Q: The target is a fumarylacetoacetase-like C-terminal domain-containing protein from Bacteroidales, possibly just one domain of it: MNIIVKTYDGGRICCRPDTSWEREDKDLYVPDSINGYMWTPVLFARISKAGKCVGLKYAPRYYDAVNYGMLLYPSDMLDGSPYGIAAASCADHTSVLPFPMYNTVTLDGGTNVYSVLKDGIEIFRTQEGSRKIIEKALSKASAIVSLRIGDILAIELAPMSLLAGFNDDVQPHETTISGSFCGNPLFSFRIIR

The starting minibinder is: GPQPFLVSYPDKNVPGRTLVALAIAESPEAVLRRLRREYGADIGARVANAAAYFRDRERLRRQ

Structure prediction before any mutation:
């Protein structure tokens, strides 16, 4: 399956391998080669119908579930180039896109509050989340890549920012990251190095 | 404020298949109204409380 991403800067379509997908609350054991993570918040949808070049009018027929999550980027791979983004997108367990997902009618209320905490401190909050955000991204992505049943379409909601940096002075490093949606838990994991 | 529900509803792409998912709305009546608009009034959409689901998930996550 494909994880298809619409980036925040420039709105470009990128892909992540399915080995990057963390859908459960498993702790992230950081490889020695990674010295930090940047992150973006995302709204994401599960593709429920195969298609290509899907017009915006027909986009509602192509997804059946929605949720919020986050994408991680190993900071050492980011060099200011598009290649750096592509390379950083390959890393294992960096697409935090949790199960269970919500029925699409959840977005019809207009008061979606998604927040992310780091060690109990809120580092992100948004009320963004609409069918329009998903459907525009779905139409754009489908012009470039064929959609398959079970694919994930993730839309970045904010610019990339620092999540964690590691130094060798303190071991083990442990940082708790959690997300909530309308006060309900979405994900909770530790970053351990 | 918004509350979580477990909902059952027909799969739009697989006739006869029923799906179960979470949903968020202000009340059970609100989520049923949205489901009926999305899937049709007589398609057997069902709504149940999700509080136990979140308690059980939090307990399992701490193991």
């Amino acid at each position: 399956m494909n994880i298809i991403v619409k980036t925040y800067d420039g709105g470009r379509i990128c892909c992540r391998p399915d080995t990057s997908w963390e859908r459960e609350d498993k702790d992230l054991y950081v490889p020695d080669s990674i010295n930090g993570y940047m992150w973006t918040p995302v709204l994401f949808a599960r593709i429920s119908k195969a298609g290509k070049c899907v017009g915006l009018k027909y986009a509602p027929r192509y997804y059946d579930a929605v949720n919020y999550g986050m994408l991680l980027y190993p900071s050492d791979m980011l060099d200011g180039s598009p290649y750096g983004i592509a390379a950083a997108s390959c890393a294992d367990h960096t697409s935090v896109l949790p199960f269970p997902m919500y029925n699409t009618v959840t977005l019809d209320g207009g008061t979606n509050v998604y927040s992310v905490l780091k060690d109990g401190i809120e580092i992100f909050r948004t009320q963004e989340g609409s069918r329009k955000i998903i459907e525009k991204a779905l139409s754009k992505a489908s012009a470039i890549v064929s959609l398959r049943i079970g694919d994930i379409l993730a839309i970045e909601l904010a610019p990339m920012s620092l999540l964690a940096g590691f130094n060798d002075d303190v071991q083990p490093h442990e940082t708790t990251i959690s997300g909530s949606f309308c006060g309900n838990p979405l994900f909770s994991f530790r970053i351990i190095r | 404020g918004p509350q979580p529900f477990l909902v059952s509803y027909p799969d739009k792409n697989v006739p006869g298949r029923t799906l179960v998912a979470l949903a968020i709305a202000e009340s059970p009546e609100a989520v049923l109204r949205r489901l009926r608009r999305e899937y049709g009034a007589d398609i057997g959409a069902r709504v149940a409380n999700a509080a136990a689901y979140f308690r059980d998930r939090e307990r399992l996550r701490r193991q």

A: All the structures and outcomes discussed here are computed predictions, plausible but unconfirmed by measurement.

Q: Binder L22, in the second strand, rests against target P100 and Y102 and shares a backbone hydrogen bond with N103. What does L22->W do?

A: It brings a large predicted loss, so the starting design remains the running best. The variant cannot be placed reliably on the target, leaving no new contacts to describe. Tryptophan may be too bulky to sit comfortably where the backbones meet.

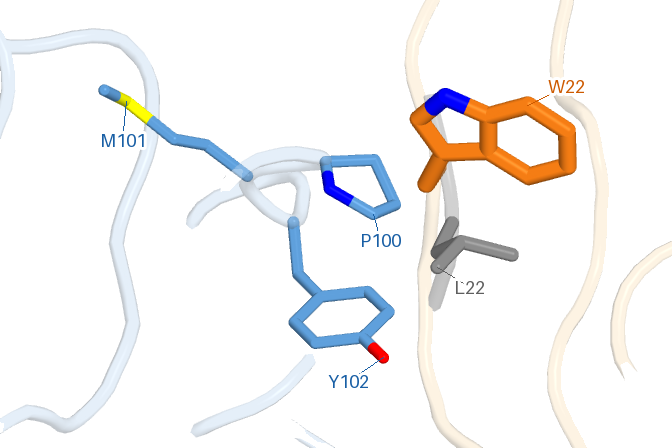
L22->W beside target P100, M101 and Y102, with the old side chain gray, the new one orange and target residues blue. Here and below, any dashes link polar atoms that lie close in one sampled model; the description keeps to bonds found in a majority of the models.

Q: What about R34->W/F54->L? Binder R34, in the first helix, touches target V105 and D108 and hydrogen-bonds to the V105 backbone. Binder F54, in the second helix, lies against target N184 and P185.

A: The modelled interface deteriorates sharply, and both edits are dropped. W34 touches target V105 and G109 without the hydrogen bond, while L54 reaches only N184. Aromatic rings pack well on proline, so losing the P185 contact may matter, but the two effects cannot be separated.

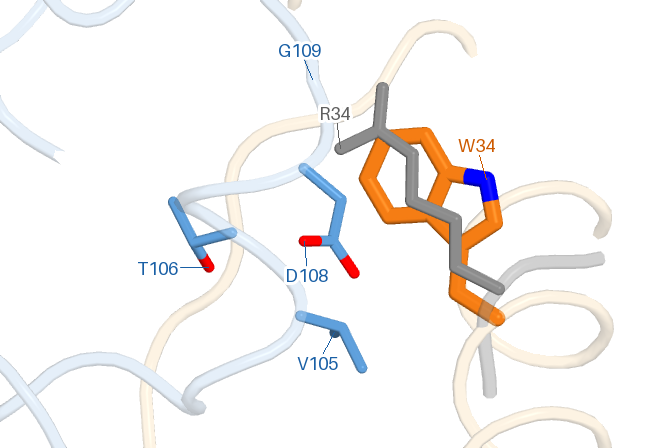
R34->W with target V105, T106, D108 and G109.

Q: Binder Y39, in the first helix, hydrogen-bonds to target N103. How does Y39->F fare?

A: It is predicted to diminish binding, so tyrosine stays. F39 has no lasting contact with the target. Since the edit removes only a hydroxyl, the bond to N103 is probably what makes tyrosine useful here.

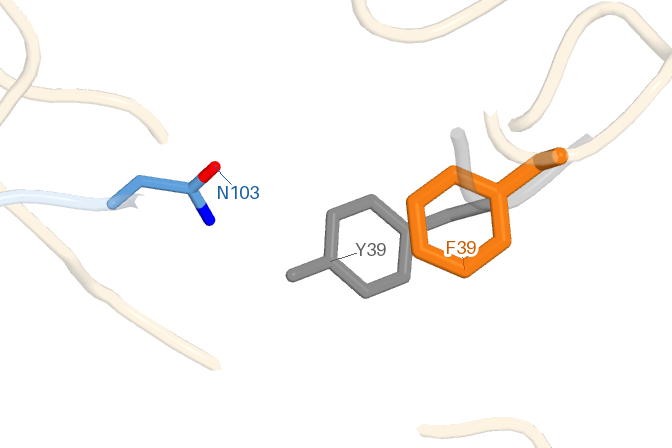
Y39->F with target N103.

Q: And Y9->N/R57->H? Binder Y9, in the first strand, touches target N103. Binder R57, in the second helix, forms a salt bridge with target D25 and hydrogen-bonds to the backbones of F99 and L186.

A: Predicted affinity decreases greatly, and the pair is set aside. No reliable binding arrangement emerges. Histidine is shorter than arginine and mostly uncharged, so it probably cannot replace those bonds, though losing the ring at position 9 may also contribute.

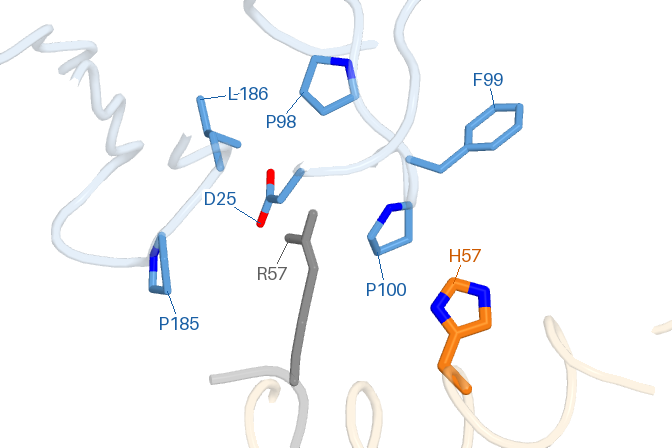
R57->H, laid onto the earlier design's pose, with target residues including D25, F99, P100 and L186.

Q: In I24->L/Y39->K, binder I24 of the second strand starts out nestled against target Y102, T106, F181 and C182, with a backbone hydrogen bond to T106. Binder Y39 bonds to target N103. What happens?

A: This is predicted to be very harmful and is not kept. L24 retains the same partners, but K39 holds none, and binder E38 and F54 lose their packing against target V105 and N184, respectively. The missing tyrosine bond is again a likely cause, perhaps compounded by the new charge or leucine's different shape.

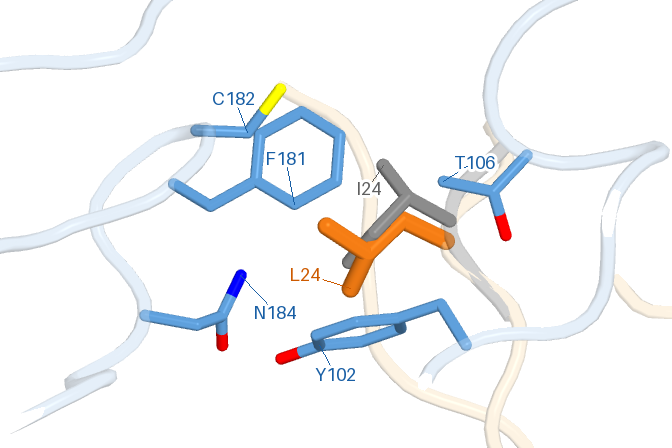
I24->L among target Y102, T106, F181, C182 and N184.

Q: What does R34->L do alone, given that the arginine touches target V105 and D108 and bonds to the V105 backbone?

A: It gives a predicted gain and becomes the running best. L34 lies against V105 without the hydrogen bond, and binder I24 loses its backbone bond to target T106. Leucine may suit the nonpolar valine, but the contacts alone do not explain the gain.

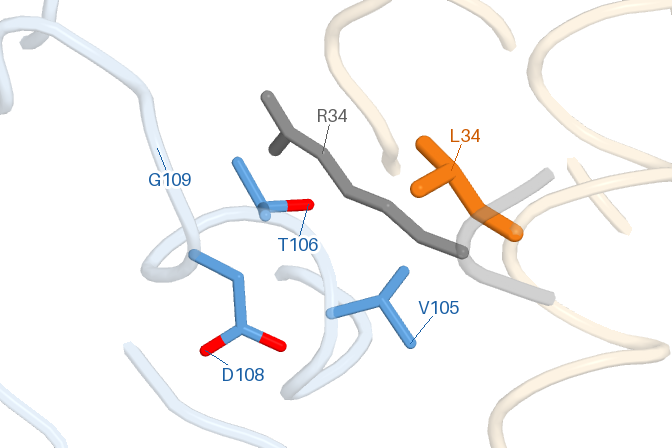
R34->L with target V105, T106, D108 and G109.

Q: Binder V14 and I43 sit in loops, neither in steady contact with the target. What comes of V14->E/I43->V?

A: A large predicted loss, so neither is carried forward. The new residues do not engage the target either, leaving the result unexplained by contacts. An added charge or a smaller nonpolar side chain might unsettle the binder's own fold.

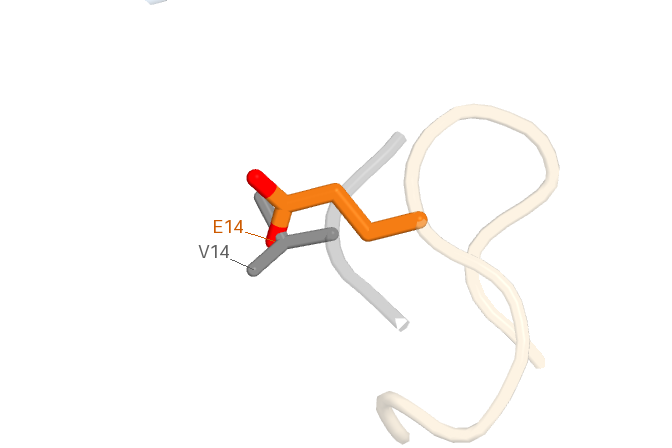
V14->E, with no target residue near enough to draw.

Q: And E29->A/V47->R? Binder E29, in the first helix, and V47, in the third strand, also lack regular target partners.

A: The modelled interface improves, and both edits join L34 in the running best. Neither new residue holds the target, but the binder shifts. Its P2 gains packing against target C182 and a backbone hydrogen bond to N184, while its Y9 trades a hydrogen bond to target N103 for packing. Binder A21 leaves N103, and binder L22 loses a backbone bond to target M101. The benefit seems indirect and cannot be assigned to either edit.

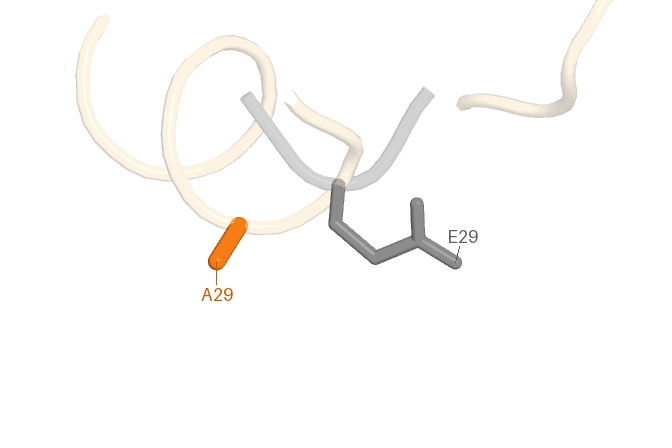
E29->A, with the old binder laid onto the new pose and no target residue close enough to show.

Q: Binder L34 now touches target V105 and D108, while binder A41, in a loop, has no stable partner. What does L34->R/A41->D do?

A: Predicted binding is about the same, and the running best stands. R34 touches the same pair, and D41 stays free. Binder I24 gains packing against target T106 and C182, perhaps offsetting the loss of binder P2's bond to target N184 and binder E38's contact with target V105.

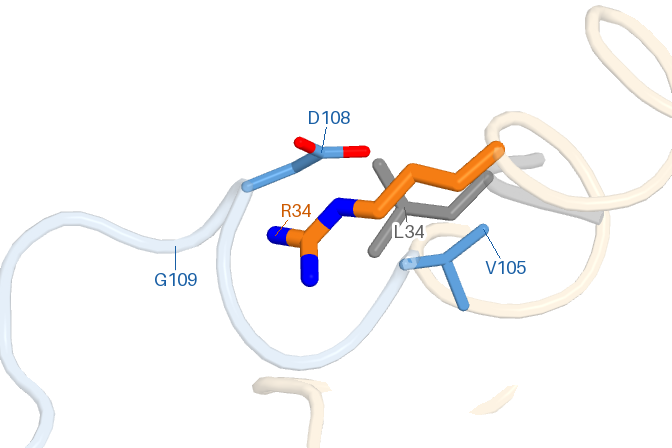
L34->R with target V105, D108 and G109.

Q: How about G44->A, at a third-strand position with no settled target contact?

A: It is predicted to be harmless, but offers no gain and is not adopted. A44 does not engage the target either, and the fold apparently has room for a methyl group.

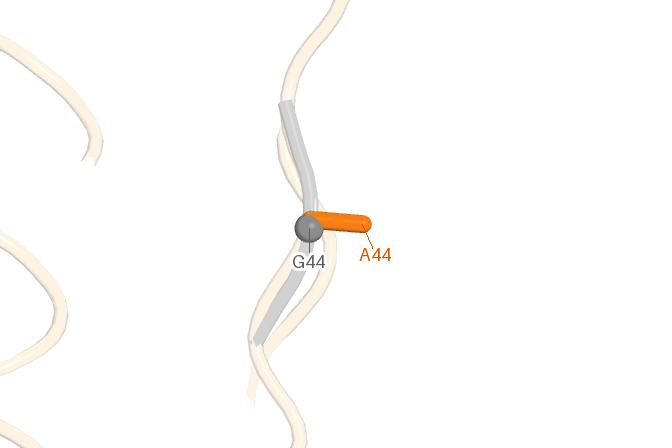
G44->A, with no target residue within drawing range.

Q: A41->D/A48->L changes two binder loop residues without lasting target contacts. What is the result?

A: Predicted affinity increases, making this the running best. Neither new side chain engages the target. Binder I24 gains packing against target T106 and C182, and binder Y53 against target N184, while P2's bond to N184 and E38's contact with V105 disappear. Most of this also happens with L34->R/A41->D, without a gain, so L48 may contribute, though no variant isolates it.

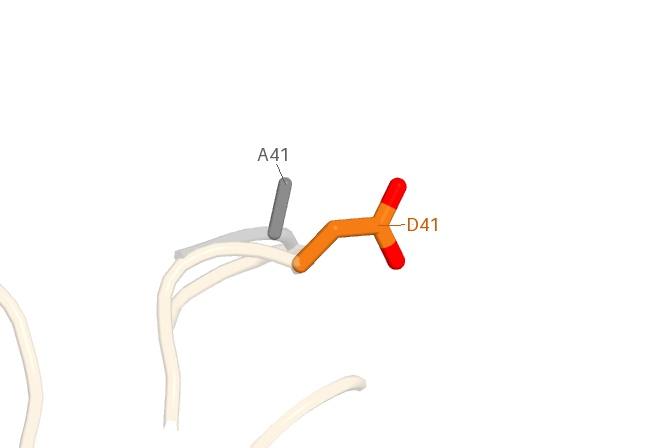
A41->D, with no target residue near enough to appear.

Q: What of V7->Y/L22->W? Binder V7, in the first strand, grazes target N103. Binder L22 touches target Y102 and pairs with the N103 backbone.

A: The pair is predicted to be harmful and is discarded. Y7 finds no steady partner, while W22 keeps leucine's contacts and adds target P100. The binder shifts: its P2 and Y9 regain hydrogen bonds and its E38 regains packing, but its P4, Y9 and I24 stop packing against target N184, N103 and C182, respectively. Both variants with W22 lose, suggesting that its bulk disturbs the fit.

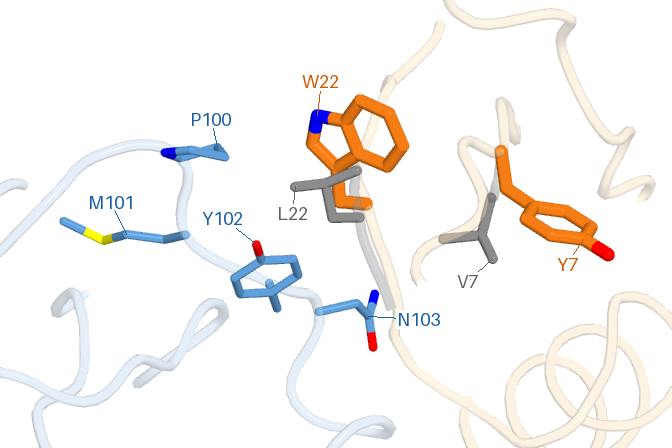
V7->Y/L22->W with target P100, M101, Y102 and N103.

Q: Binder L34 meets target V105 and D108, and binder L60, in the second helix, meets target P100. How does L34->F/L60->A compare?

A: Predicted affinity holds roughly level, so the leucines stay. F34 adds target G109, and A60 still reaches P100. Gains elsewhere, including a salt bridge from binder R37 to target D108, may balance the packing lost by binder P4 and I24.

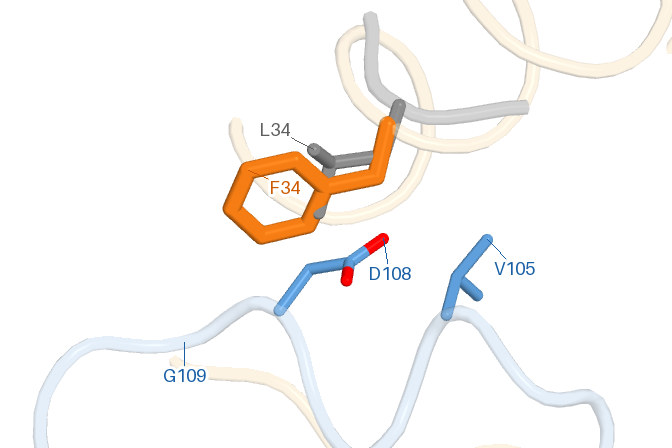
L34->F with target V105, D108 and G109.

Q: And E38->D/L60->I? Binder E38, in the first helix, forms a salt bridge with target R131, close to the similarly negative D108. Binder L60 touches target P100.

A: There is no clear predicted change, and the running best remains. D38 and I60 keep those same neighbors, probably because each preserves the old chemistry. Binder R37 pairs with target D108 but nears the positive R131, and binder R61 loses its salt bridge to target D25.

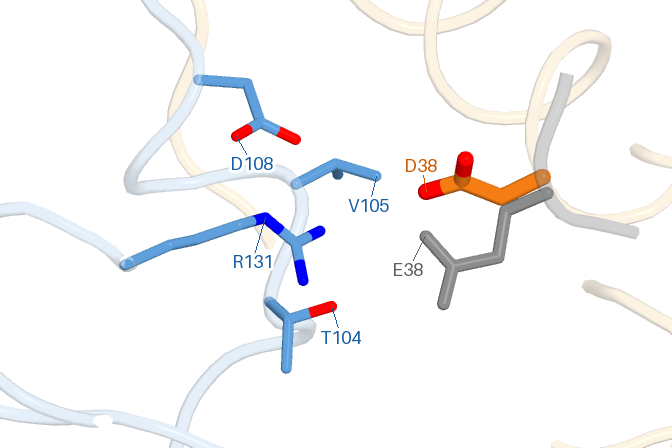
E38->D with target T104, V105, D108 and R131.

Q: Binder E26, in a loop, brushes target G109 and T111, and binder L34 rests on target V105 and D108. What follows from E26->D/L34->Y?

A: The modelled interface is about as good as before, and neither edit is kept. D26 just reaches target G110. Y34 retains leucine's partners, adds target G109 and hydrogen-bonds to the D108 backbone. That bond may be worth little if it merely replaces one to water.

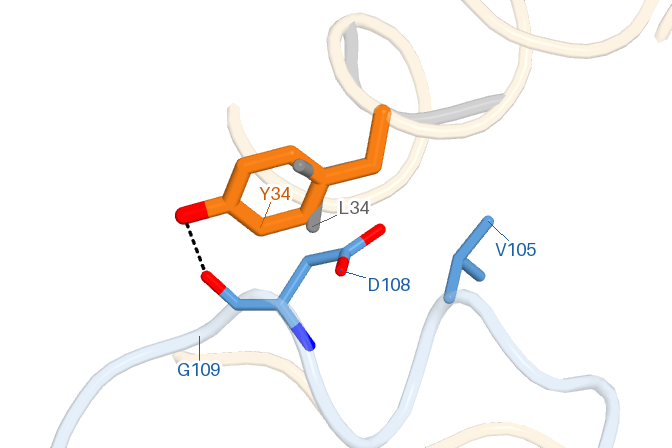
L34->Y with target V105, D108 and G109.

Q: What about P2->I/A23->S? Binder P2, in a loop, lies against target C182. Binder A23, in the second strand, lightly touches target Y102 and T106.

A: This is a predicted loss, so both are dropped. I2 still meets C182. S23 hydrogen-bonds to T106, but binder I24 loses its backbone bond to that residue, and binder E58 approaches the like-charged target D25. Serine may compete for T106, or the loop may miss proline's rigidity.

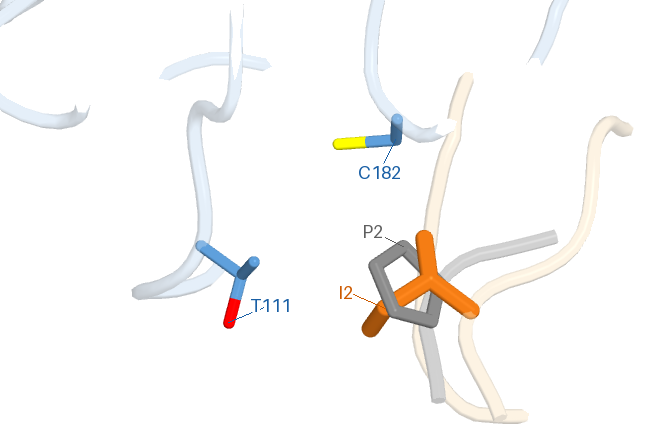
P2->I with target T111 and C182.

Q: Binder Y9 leans on target N103, and binder L34 on target V105 and D108. How does Y9->H/L34->V turn out?

A: It is predicted to be neutral, leaving the running best in place. H9 only skims N103, and V34 keeps just V105. Binder P4 and I24 lose packing, but new contacts from binder P2, V7 and L22 to target N184, N103 and P100, respectively, may compensate.

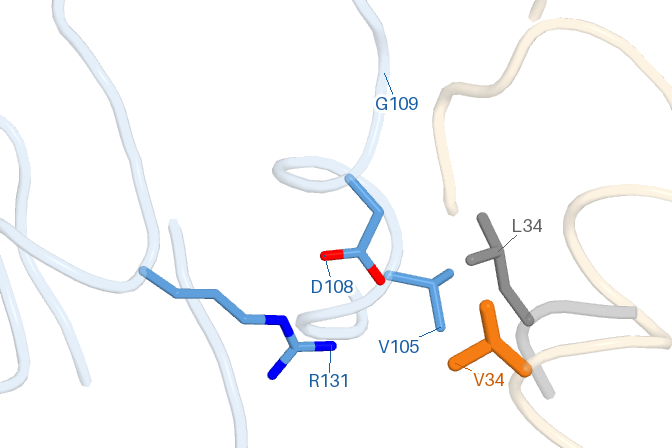
L34->V with target V105, D108, G109 and R131.

Q: And S8->R/L34->R? Binder S8, in the first strand, has no regular target contact, while binder L34 touches target V105 and D108.

A: Predicted binding hardly moves, and the edits are not adopted. R8 finds no partner, and R34 touches the same two residues. Arginine has now returned twice without evident cost, each time alongside another edit, so leucine's earlier advantage may depend on context.

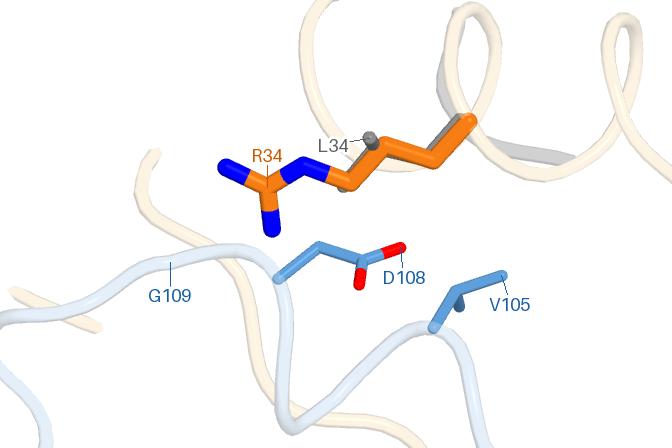
L34->R beside target V105, D108 and G109.

Q: Which design is best overall?

A: The one carrying E29->A/R34->L/A41->D/V47->R/A48->L, a large predicted gain over the start with a confidently modelled interface. Of its edited residues, only L34 steadily touches the target.

Its sequence is: GPQPFLVSYPDKNVPGRTLVALAIAESPAAVLRLLRREYGDDIGARRLNAAAYFRDRERLRRQ

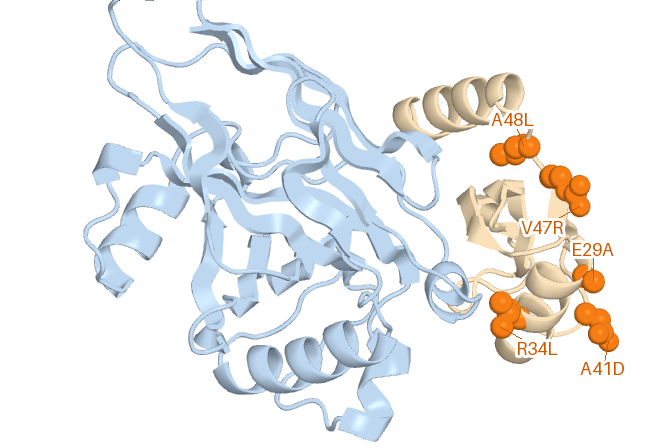
The whole final complex, with the target pale blue, the binder pale orange and side chains that differ from the start as orange spheres.

Q: What does this target want from a binder?

A: The predictions favor a strand that hydrogen-bonds through its backbone to target N103 and T106 and carries medium-sized nonpolar side chains: binder L22 against target Y102, and binder I24 against target Y102, T106, F181 and C182. Binder P2, P4 and Y9 add packing on target C182, N184 and N103, respectively.

In the first helix, they favor tyrosine at 39 for its hydrogen bond to target N103, an acidic residue at 38 facing target R131, and L34 and L35 over target V105. Position 34 appears tolerant, accepting valine, phenylalanine, tyrosine or arginine in later paired edits.

In the second helix, the favored design sets aromatic Y53 and F54 against target P185, with Y53 also bonding to target Y102. Binder L60 covers target P100, though alanine or isoleucine also reaches it, and positive R57 and R61 pair with target D25.

The predictions argue against tryptophan at binder position 22 and against removing the hydroxyl at 39. They also disfavor R34->W/F54->L, Y9->N/R57->H, I24->L/Y39->K, V14->E/I43->V and P2->I/A23->S, without settling which edit in each pair is responsible. Positions without direct target contacts deserve care too, since edits there give both predicted gains and a large predicted loss.